# Shaping a nanobody against a Streptomyces Imm35 domain protein

The starting design is a 118-residue nanobody (VHH), and its target is an immunity protein 35 domain-containing protein from Streptomyces, possibly just one domain of it. All structures and outcomes here come from computer prediction, and real binding may differ.

Target sequence: MLDRKEAQELAARYLDEQSRSWPSNDVRLILESCFIDGDRFIGPFNTIRFLDHDDEMERIAGNYPVCVDLKTGECGFITRAEADDFMDRGLF

Starting nanobody: QVQLVQSGGGLVQAGGSLRLSCAASVRLNFNYIMGWYRQAPGKQRELVADISYGGRTYYADSGKGRFTISRDNAKNTVYLQMNRLKPEDTAVYYCHASLSFMKDYGAWGQGTQVTVSS

Modelled complex:
Amino acid sequence: MLDRKEAQELAARYLDEQSRSWPSNDVRLILESCFIDGDRFIGPFNTIRFLDHDDEMERIAGNYPVCVDLKTGECGFITRAEADDFMDRGLF
Amino acid sequence: QVQLVQSGGGLVQAGGSLRLSCAASVRLNFNYIMGWYRQAPGKQRELVADISYGGRTYYADSGKGRFTISRDNAKNTVYLQMNRLKPEDTAVYYCHASLSFMKDYGAWGQGTQVTVSS
């Protein structure tokens, strides 16, 4: 299984690759908000301008966290249902 | 479910002051940004100010220099001190709390009318 550091690096790379086509593509993981749930790494993110430069107008919506399967290294984004579950469980 | 309960507001003469309060029903972790929006009749809801768990603030131009946002994390409460009020500040004010990383995930307060007479 991947450790947290390995999963975080995969998540960051995946986010960089996926975001290149986005209108607000200068994004990064929020390391303090990352966590492991079962066999998955969950990586919240937002724009660098919002996170590092206090640009509230650049805080994006609809950007479900990155997830990395710790057994396979597969990357994706969590679904709306998964986000709702994390909210209900207090993990967000 | 997070519920936001607002207090404050009302009718005040131009030049006066009001303090709005908004309390969350549960403890919000460090990921939550709390703030205030307002909506005048026939207009879109607009951001007034928000504040992070760590105290970082943002102010829209309309209230900058006149409004002060503050937050008491122990009480899960955000405050908006509004000074030198103008008739243009007349609106329904809504408290908002959302995840910093997912702006559309959060809750809204019930709204509080602020009316500034000339």
């Amino acid at each position: 299984m991947l450790d947290r550091k390995e999963a975080q690096e995969l998540a960051a790379r995946y986010l960089d690759e996926q975001s290149r086509s986005w209108p607000s593509n200068d994004v990064r993981l929020i390391l303090e908000s990352c966590f492991i749930d079962g066999d998955r790494f969950i990586g919240p993110f937002n724009t660098i301008r919002f996170l590092d430069h206090d640009d509230e107008m650049e805080r994006i919506a609809g950007n479900y966290p990155v997830c990395v399967d710790l057994k396979t290294g597969e990357c994706g984004f969590i679904t709306r249902a998964e986000a709702d579950d994390f909210m209900d469980r207090g993990l967000f | 479910q997070v519920q936001l309960v607002q207090s404050g507001g009302g009718l005040v003469q131009a030049g006066g002051s009001l303090r709005l309060s908004c309390a969350a029903s549960v403890r919000l972790n460090f990921n939550y940004i709390m703030g205030w929006y307002r909506q005048a009749p026939g207009k879109q809801r607009e951001l007034v100010a928000d504040i992070s768990y760590g105290g970082r603030t943002y102010y829209a131009d309309s209230g900058k220099g006149r409004f002060t946002i503050s937050r008491d994390n122990a009480k899960n409460t955000v405050y908006l001190q509004m000074n030198r009020l103008k008739p243009e500040d007349t609106a329904v004010y809504y408290c908002h709390a959302s995840l910093s990383f997912m702006k559309d995930y959060g809750a809204w307060g019930q709204g509080t009318q602020v009316t500034v007479s000339s």

Residues are numbered sequentially along each chain, without an antibody numbering scheme. The nanobody uses all three binding loops. CDR1 meets the target's E32, S33, F50, R59 and F92, while CDR2 faces the acidic target residues D54 and E56. CDR3 runs along the target loop from R59 to P65, with its F101 nestled among the target's I30, P44, P65 and F92 and its Y105 against the helix bearing R80, A83, D84 and M87.

Every replacement is made in the nanobody, and each mutant is built from the running best and compared with it.

## CDR2 and the acidic patch

The first mutant is Y58K/D104S. The nanobody's Y58 rests against target E56, while D104 touches target A61 and hydrogen-bonds to the backbone of G62. Computed binding goes down, and the mutant has no dependable placement on the target. A lysine near a glutamate looks attractive, but here it may not make up for the lost ring or the changed hydrogen-bond partner. The starting design remains the running best.

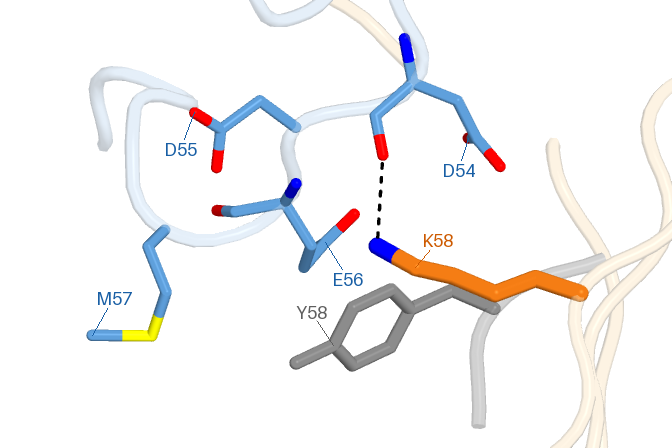
Y58K near target D54, D55, E56 and M57, with the old side chain gray, the new one orange and the target's residues blue. In every panel, a dashed line is a polar contact in that particular model; the text counts only contacts that most of the models share.

In D50R/R56Q, the outgoing D50 sits against the like-charged target E56, and the outgoing R56 forms a salt bridge with target D54. This mutant is predicted to bind more tightly and becomes the running best. R50 forms salt bridges with both target acids, while Q56 has no lasting contact. Relief of charge repulsion is a likely reason, although the two replacements are not separated.

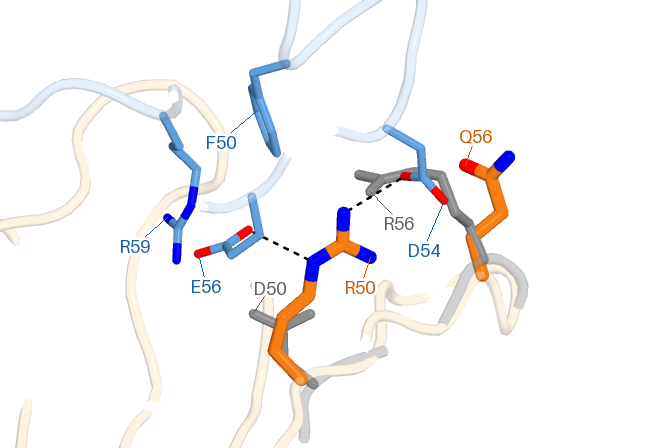
D50R/R56Q with target F50, D54, E56 and R59.

N31F/R50N exchanges that salt-bridging arginine along with CDR1's N31, which hydrogen-bonds to target S33. The pair is predicted to be advantageous, and both replacements are carried forward. F31 lies against target S33 and F92, N50 hydrogen-bonds to target E56, and the nanobody's M102 picks up a contact with target N63. New aromatic packing may outweigh the lost salt bridges, or a neutral amide may simply suit position 50.

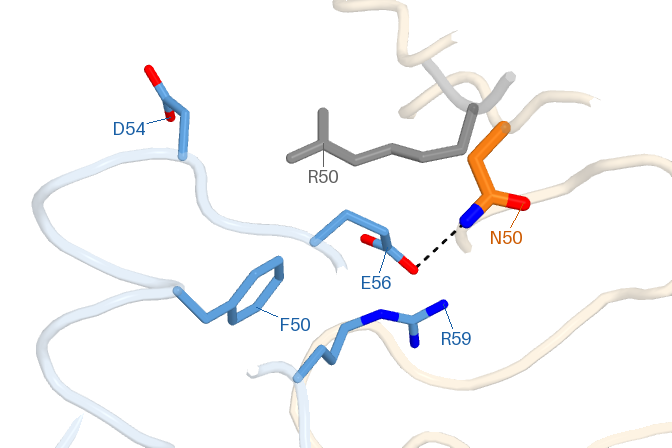
R50N with target F50, D54, E56 and R59.

## CDR1 and the body of CDR3

F31I/K103Q alters the phenylalanine beside target S33 and F92, plus a lysine that lies along target R59 and A61 and pairs its backbone with I60. Computed binding drops sharply, and the model cannot settle on a docked position. Isoleucine lacks the flat ring and glutamine is shorter than lysine, so either could loosen the packing. The running best keeps F31 and K103.

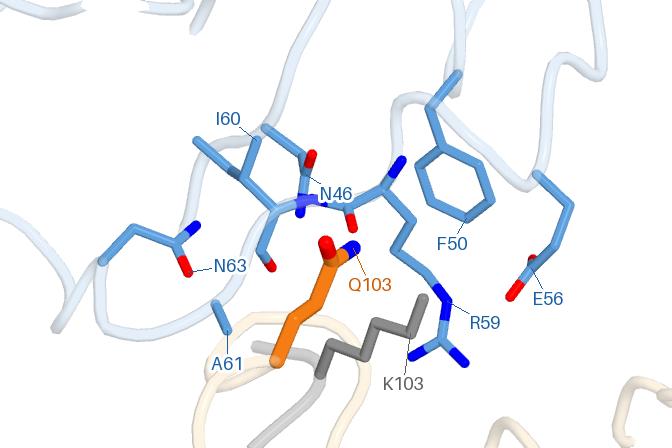
K103Q overlaid on the earlier design's pose, near target E56, R59, I60 and A61.

Next comes L99F/S100F. L99 touches target F92 and hydrogen-bonds through its backbone to R59, whereas S100 only grazes target N46, F50 and R59. The mutant is predicted to bind much more weakly, with no trustworthy pose, and is set aside. Adjacent rigid rings may be more than this stretch of loop can accommodate.

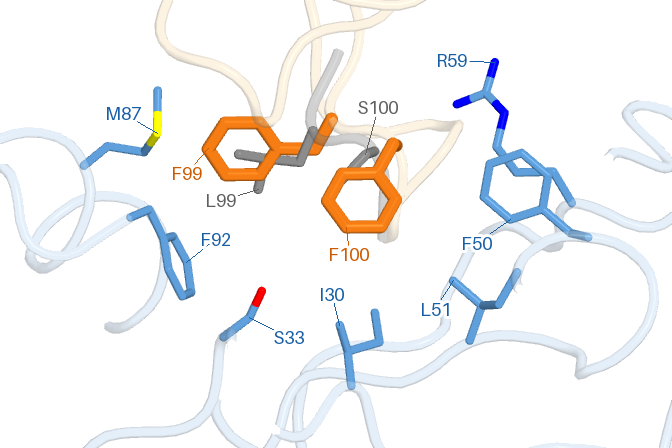
L99F/S100F among target residues including F50, R59, M87 and F92.

F31I/L99K changes two residues that both lean on target F92. It is predicted to be severely damaging and is not kept. The binding arrangement becomes uncertain, plausibly because the target's ring loses an aromatic neighbor and is offered a charged one in place of leucine.

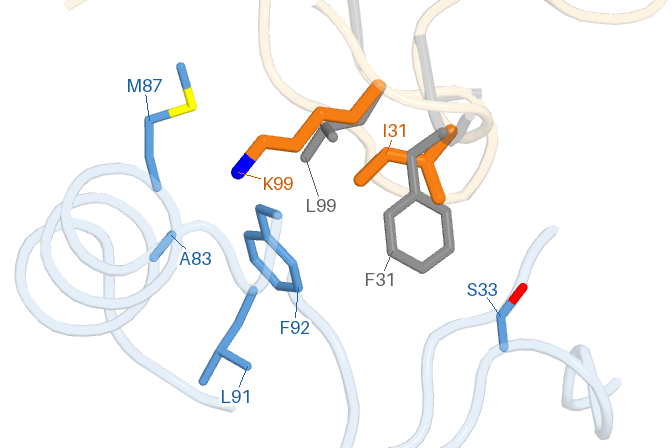
F31I/L99K overlaid on the earlier design's pose, near target S33, M87, L91 and F92.

In N50P/M102L, the departing asparagine hydrogen-bonds to target E56, and the methionine lies against target N63 and Y64. The combination is predicted to destabilize the complex greatly, leaving no reliable pose, so it is dropped. Proline cannot donate a hydrogen bond and may distort the nanobody's strand, while branched leucine may fit less well than flexible methionine.

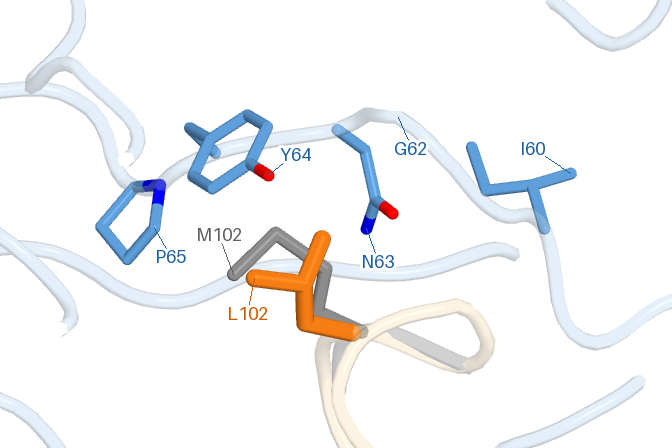
M102L beside target G62, N63, Y64 and P65.

I33V/D104E shortens the isoleucine touching target R59 and lengthens the aspartate at target A61 and G62. Computed binding goes down, and the running best stands. E104 preserves the aspartate's contacts, but V33 no longer holds a steady one. The nanobody's Q56 gains contact with target D54, while Y32 loses target M87 and M102 loses target N63. The thinner packing may explain the decline.

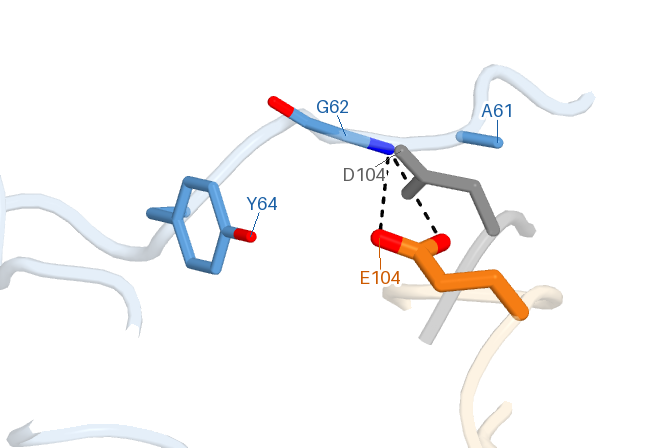
D104E beside target A61, G62 and Y64.

N50D/S100A replaces the amide bonded to target E56 and the serine lightly brushing target N46, F50 and R59. A large loss of binding is predicted, with no well-defined placement, and neither replacement stays. Aspartate brings back a negative charge beside the target's glutamate, a likely cause, though the alanine may contribute.

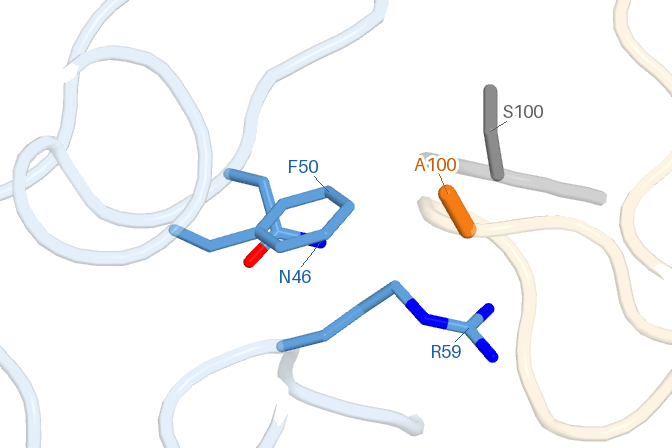
S100A overlaid on the earlier design's pose, near target N46, F50 and R59.

M102W changes only the methionine lying against target N63 and Y64. The mutant is predicted to bind far more weakly and is discarded. The model finds no convincing way to seat it, and this time one replacement is responsible. The site seems to need methionine's slim, adaptable shape more than extra hydrophobic surface.

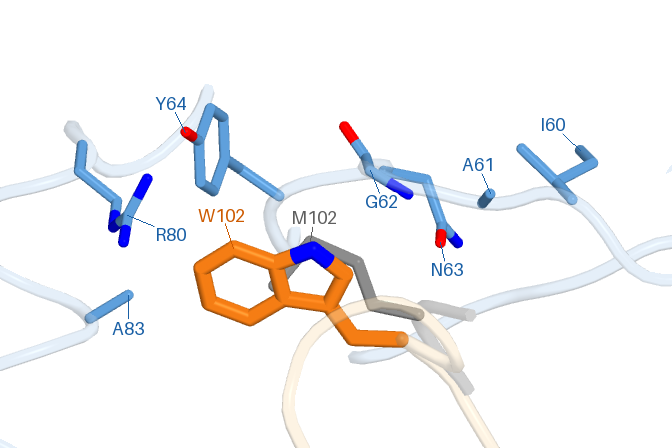
M102W among target residues including G62, N63, Y64, R80 and A83.

## The R59 loop and the neighboring helix

S98G/K103S trims a serine that hydrogen-bonds to target R59 and the lysine spanning target R59 to A61. Computed binding falls steeply, so the running best is unchanged. G98 merely skims R59, and S103 touches R59 without the lysine's other contacts. M102 gains target A83 and F92, but Y32 loses target M87, I33 loses target R59, and F101 loses its backbone bond to target N46. These scattered changes suggest that CDR3 shifts when its supports are removed.

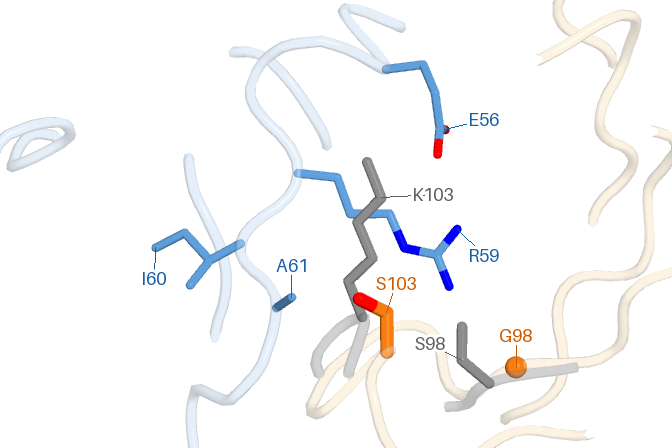
S98G/K103S with target E56, R59, I60 and A61.

I33V/Y105T shortens the isoleucine at target R59 and replaces a tyrosine that covers target R80, A83, D84 and M87, hydrogen-bonding to D84 and the helix backbone. This is predicted to be highly damaging and is not adopted. V33 hardly reaches R59, and T105 retains only M87. The nanobody's L47 gains target E56 and L99 gains target M87, while Y32 loses M87. Threonine is probably too short to span the helix surface as tyrosine does.

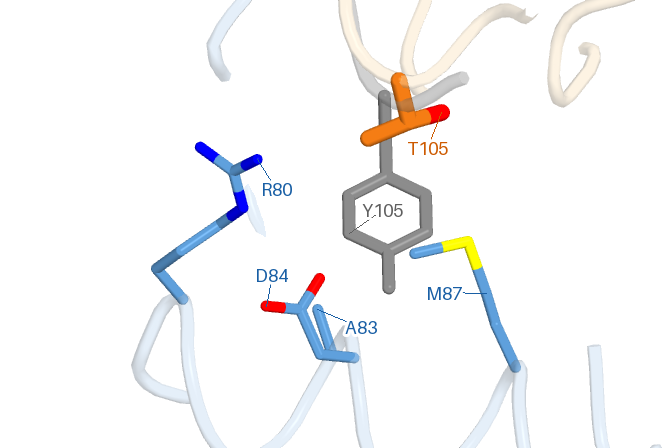
Y105T against target R80, A83, D84 and M87.

With I33D/D104Q, the residues changed are the isoleucine against target R59 and the aspartate bonded to the backbone of target G62. The predicted complex is much less stable, its geometry is unresolved, and the mutant is passed over. Aspartate could in principle pair with R59, but it gives up nonpolar contact and brings a negative charge near target E56. The glutamine's share is unknown.

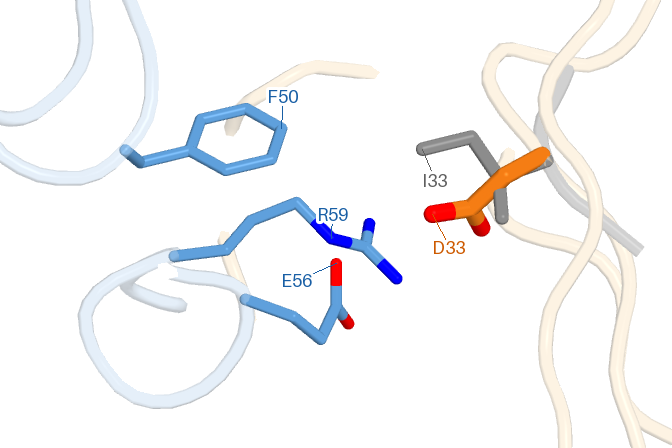
I33D overlaid on the earlier design's pose, near target F50, E56 and R59.

F31T/M102Q puts polar side chains in place of the ring at target S33 and F92 and the methionine at target N63 and Y64. Computed binding goes down a long way, and the running best holds. No pose emerges clearly, perhaps because both sites depend on well-fitted nonpolar surfaces.

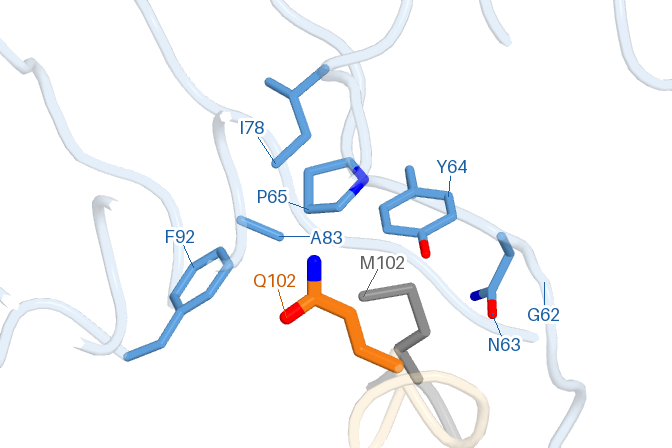
M102Q overlaid on the earlier design's pose, near target N63, Y64, P65 and F92.

S98Q exchanges the serine that hydrogen-bonds to target R59 for a longer polar residue. On its own it is predicted to weaken binding greatly, so serine stays. The nanobody's position becomes uncertain. Glutamine can also form hydrogen bonds, which suggests that the short reach of the serine hydroxyl matters.

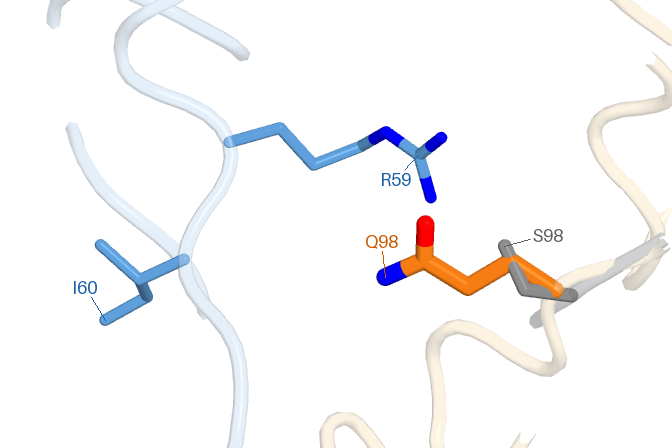
S98Q overlaid on the earlier design's pose, near target R59 and I60.

N50D/K103R changes the hydrogen-bond partner of target E56 and the lysine lying along target R59 to A61. It is predicted to destabilize the complex severely, again without a credible pose, and is not retained. Both mutants that restore D50 fare badly, consistent with repulsion from E56, although arginine's bulkier tip could also be at fault.

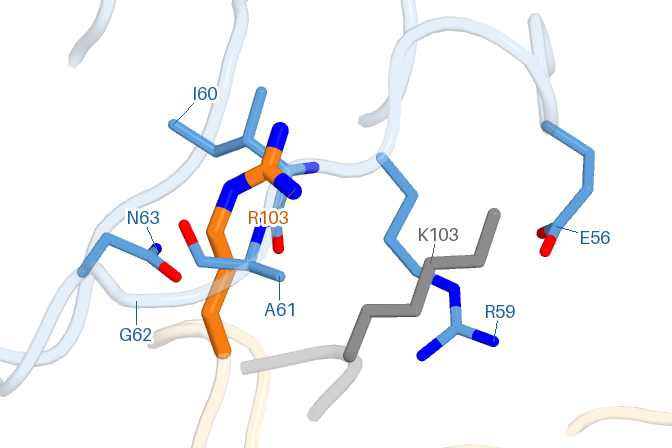
K103R overlaid on the earlier design's pose, near target E56, R59, I60 and A61.

## Around the target's F50 and E56

S100R replaces the serine that makes only glancing contact with target N46, F50 and R59. Computed binding goes up, and this mutant becomes the running best. R100 lies against the ring of target F50, with no salt bridge involved. Its long, flexible chain probably fills space that serine leaves unused, and arginine can also form cation–π interactions with aromatic rings. The earlier phenylalanine and alanine here came with other replacements, so their own effects remain unknown.

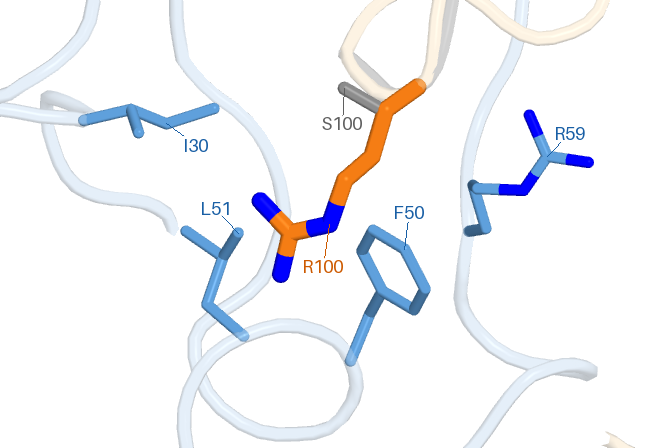
S100R with target I30, F50, L51 and R59.

N50L swaps the amide bonded to target E56 for a nonpolar side chain of similar size. The mutant is predicted to bind more weakly, and N50 is kept. Leucine touches E56 but cannot hydrogen-bond to it. The nanobody's K103 gains a salt bridge to that glutamate, while Y58 loses contact with it. A polar partner at position 50 appears to serve the carboxylate better.

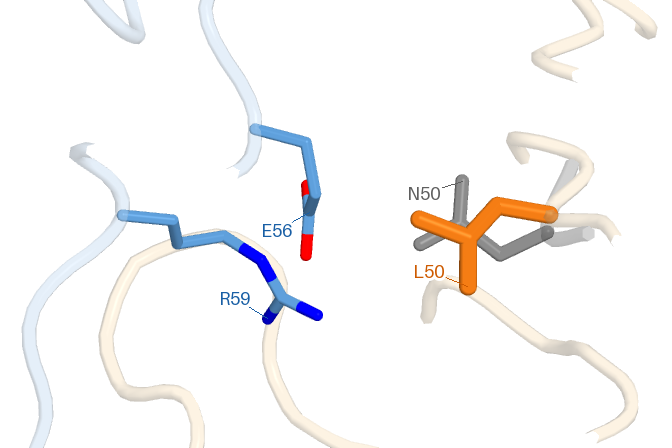
N50L beside target E56 and R59.

N50R/G54D changes the same asparagine and a CDR2 glycine that has no regular contact with the target. The pair is predicted to be damaging and is left behind. R50 again forms salt bridges with target D54 and E56, the nanobody's new aspartate finds no steady partner, and its Q56 loses a hydrogen bond to target D54. The contacts do not fully explain the result. Added negative charge near the acidic patch, or the loss of glycine's flexibility, may contribute.

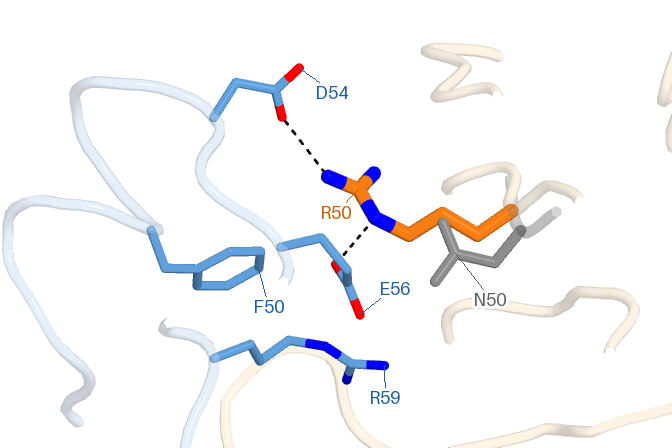
N50R with target F50, D54, E56 and R59.

## The whole interface

The best design overall carries N31F/D50N/R56Q/S100R relative to the start. It is predicted to bind much more tightly than the starting nanobody, and its interface is modelled with confidence.

Final nanobody: QVQLVQSGGGLVQAGGSLRLSCAASVRLNFFYIMGWYRQAPGKQRELVANISYGGQTYYADSGKGRFTISRDNAKNTVYLQMNRLKPEDTAVYYCHASLRFMKDYGAWGQGTQVTVSS

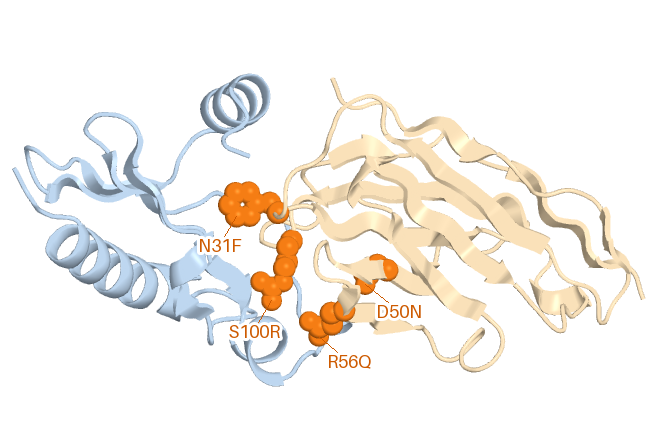
The whole final complex, with the target pale blue, the nanobody pale orange and the side chains that differ from the start as orange spheres.

The predictions favor a CDR3 that follows the target's R59 to P65 loop closely. On the nanobody, that means a small hydroxyl at 98, a slim methionine at 102 and a long arginine at 100 to reach target F50, the only gain traced to a single replacement. L99, K103, D104 and Y105 are worth keeping, though they were changed only in pairs. Y105 supplies both a broad ring and hydrogen bonds at the target helix. F101, never varied, appears to anchor the loop among target P44, P65 and F92.

In CDR1, the favored design has an aromatic ring at 31, joining Y32 against target F92, and isoleucine at 33 to reach target R59. In CDR2, it has neutral amides at 50 and 56, which hydrogen-bond to target E56 and D54 respectively, and it keeps Y58 against E56.

The predictions argue against an acid or a nonpolar residue at nanobody position 50, against larger side chains at 98 and 102, and against trimming those that reach target R59, F92 or the helix. They also caution against simply adding salt bridges, since mutants that gain them can still lose computed binding.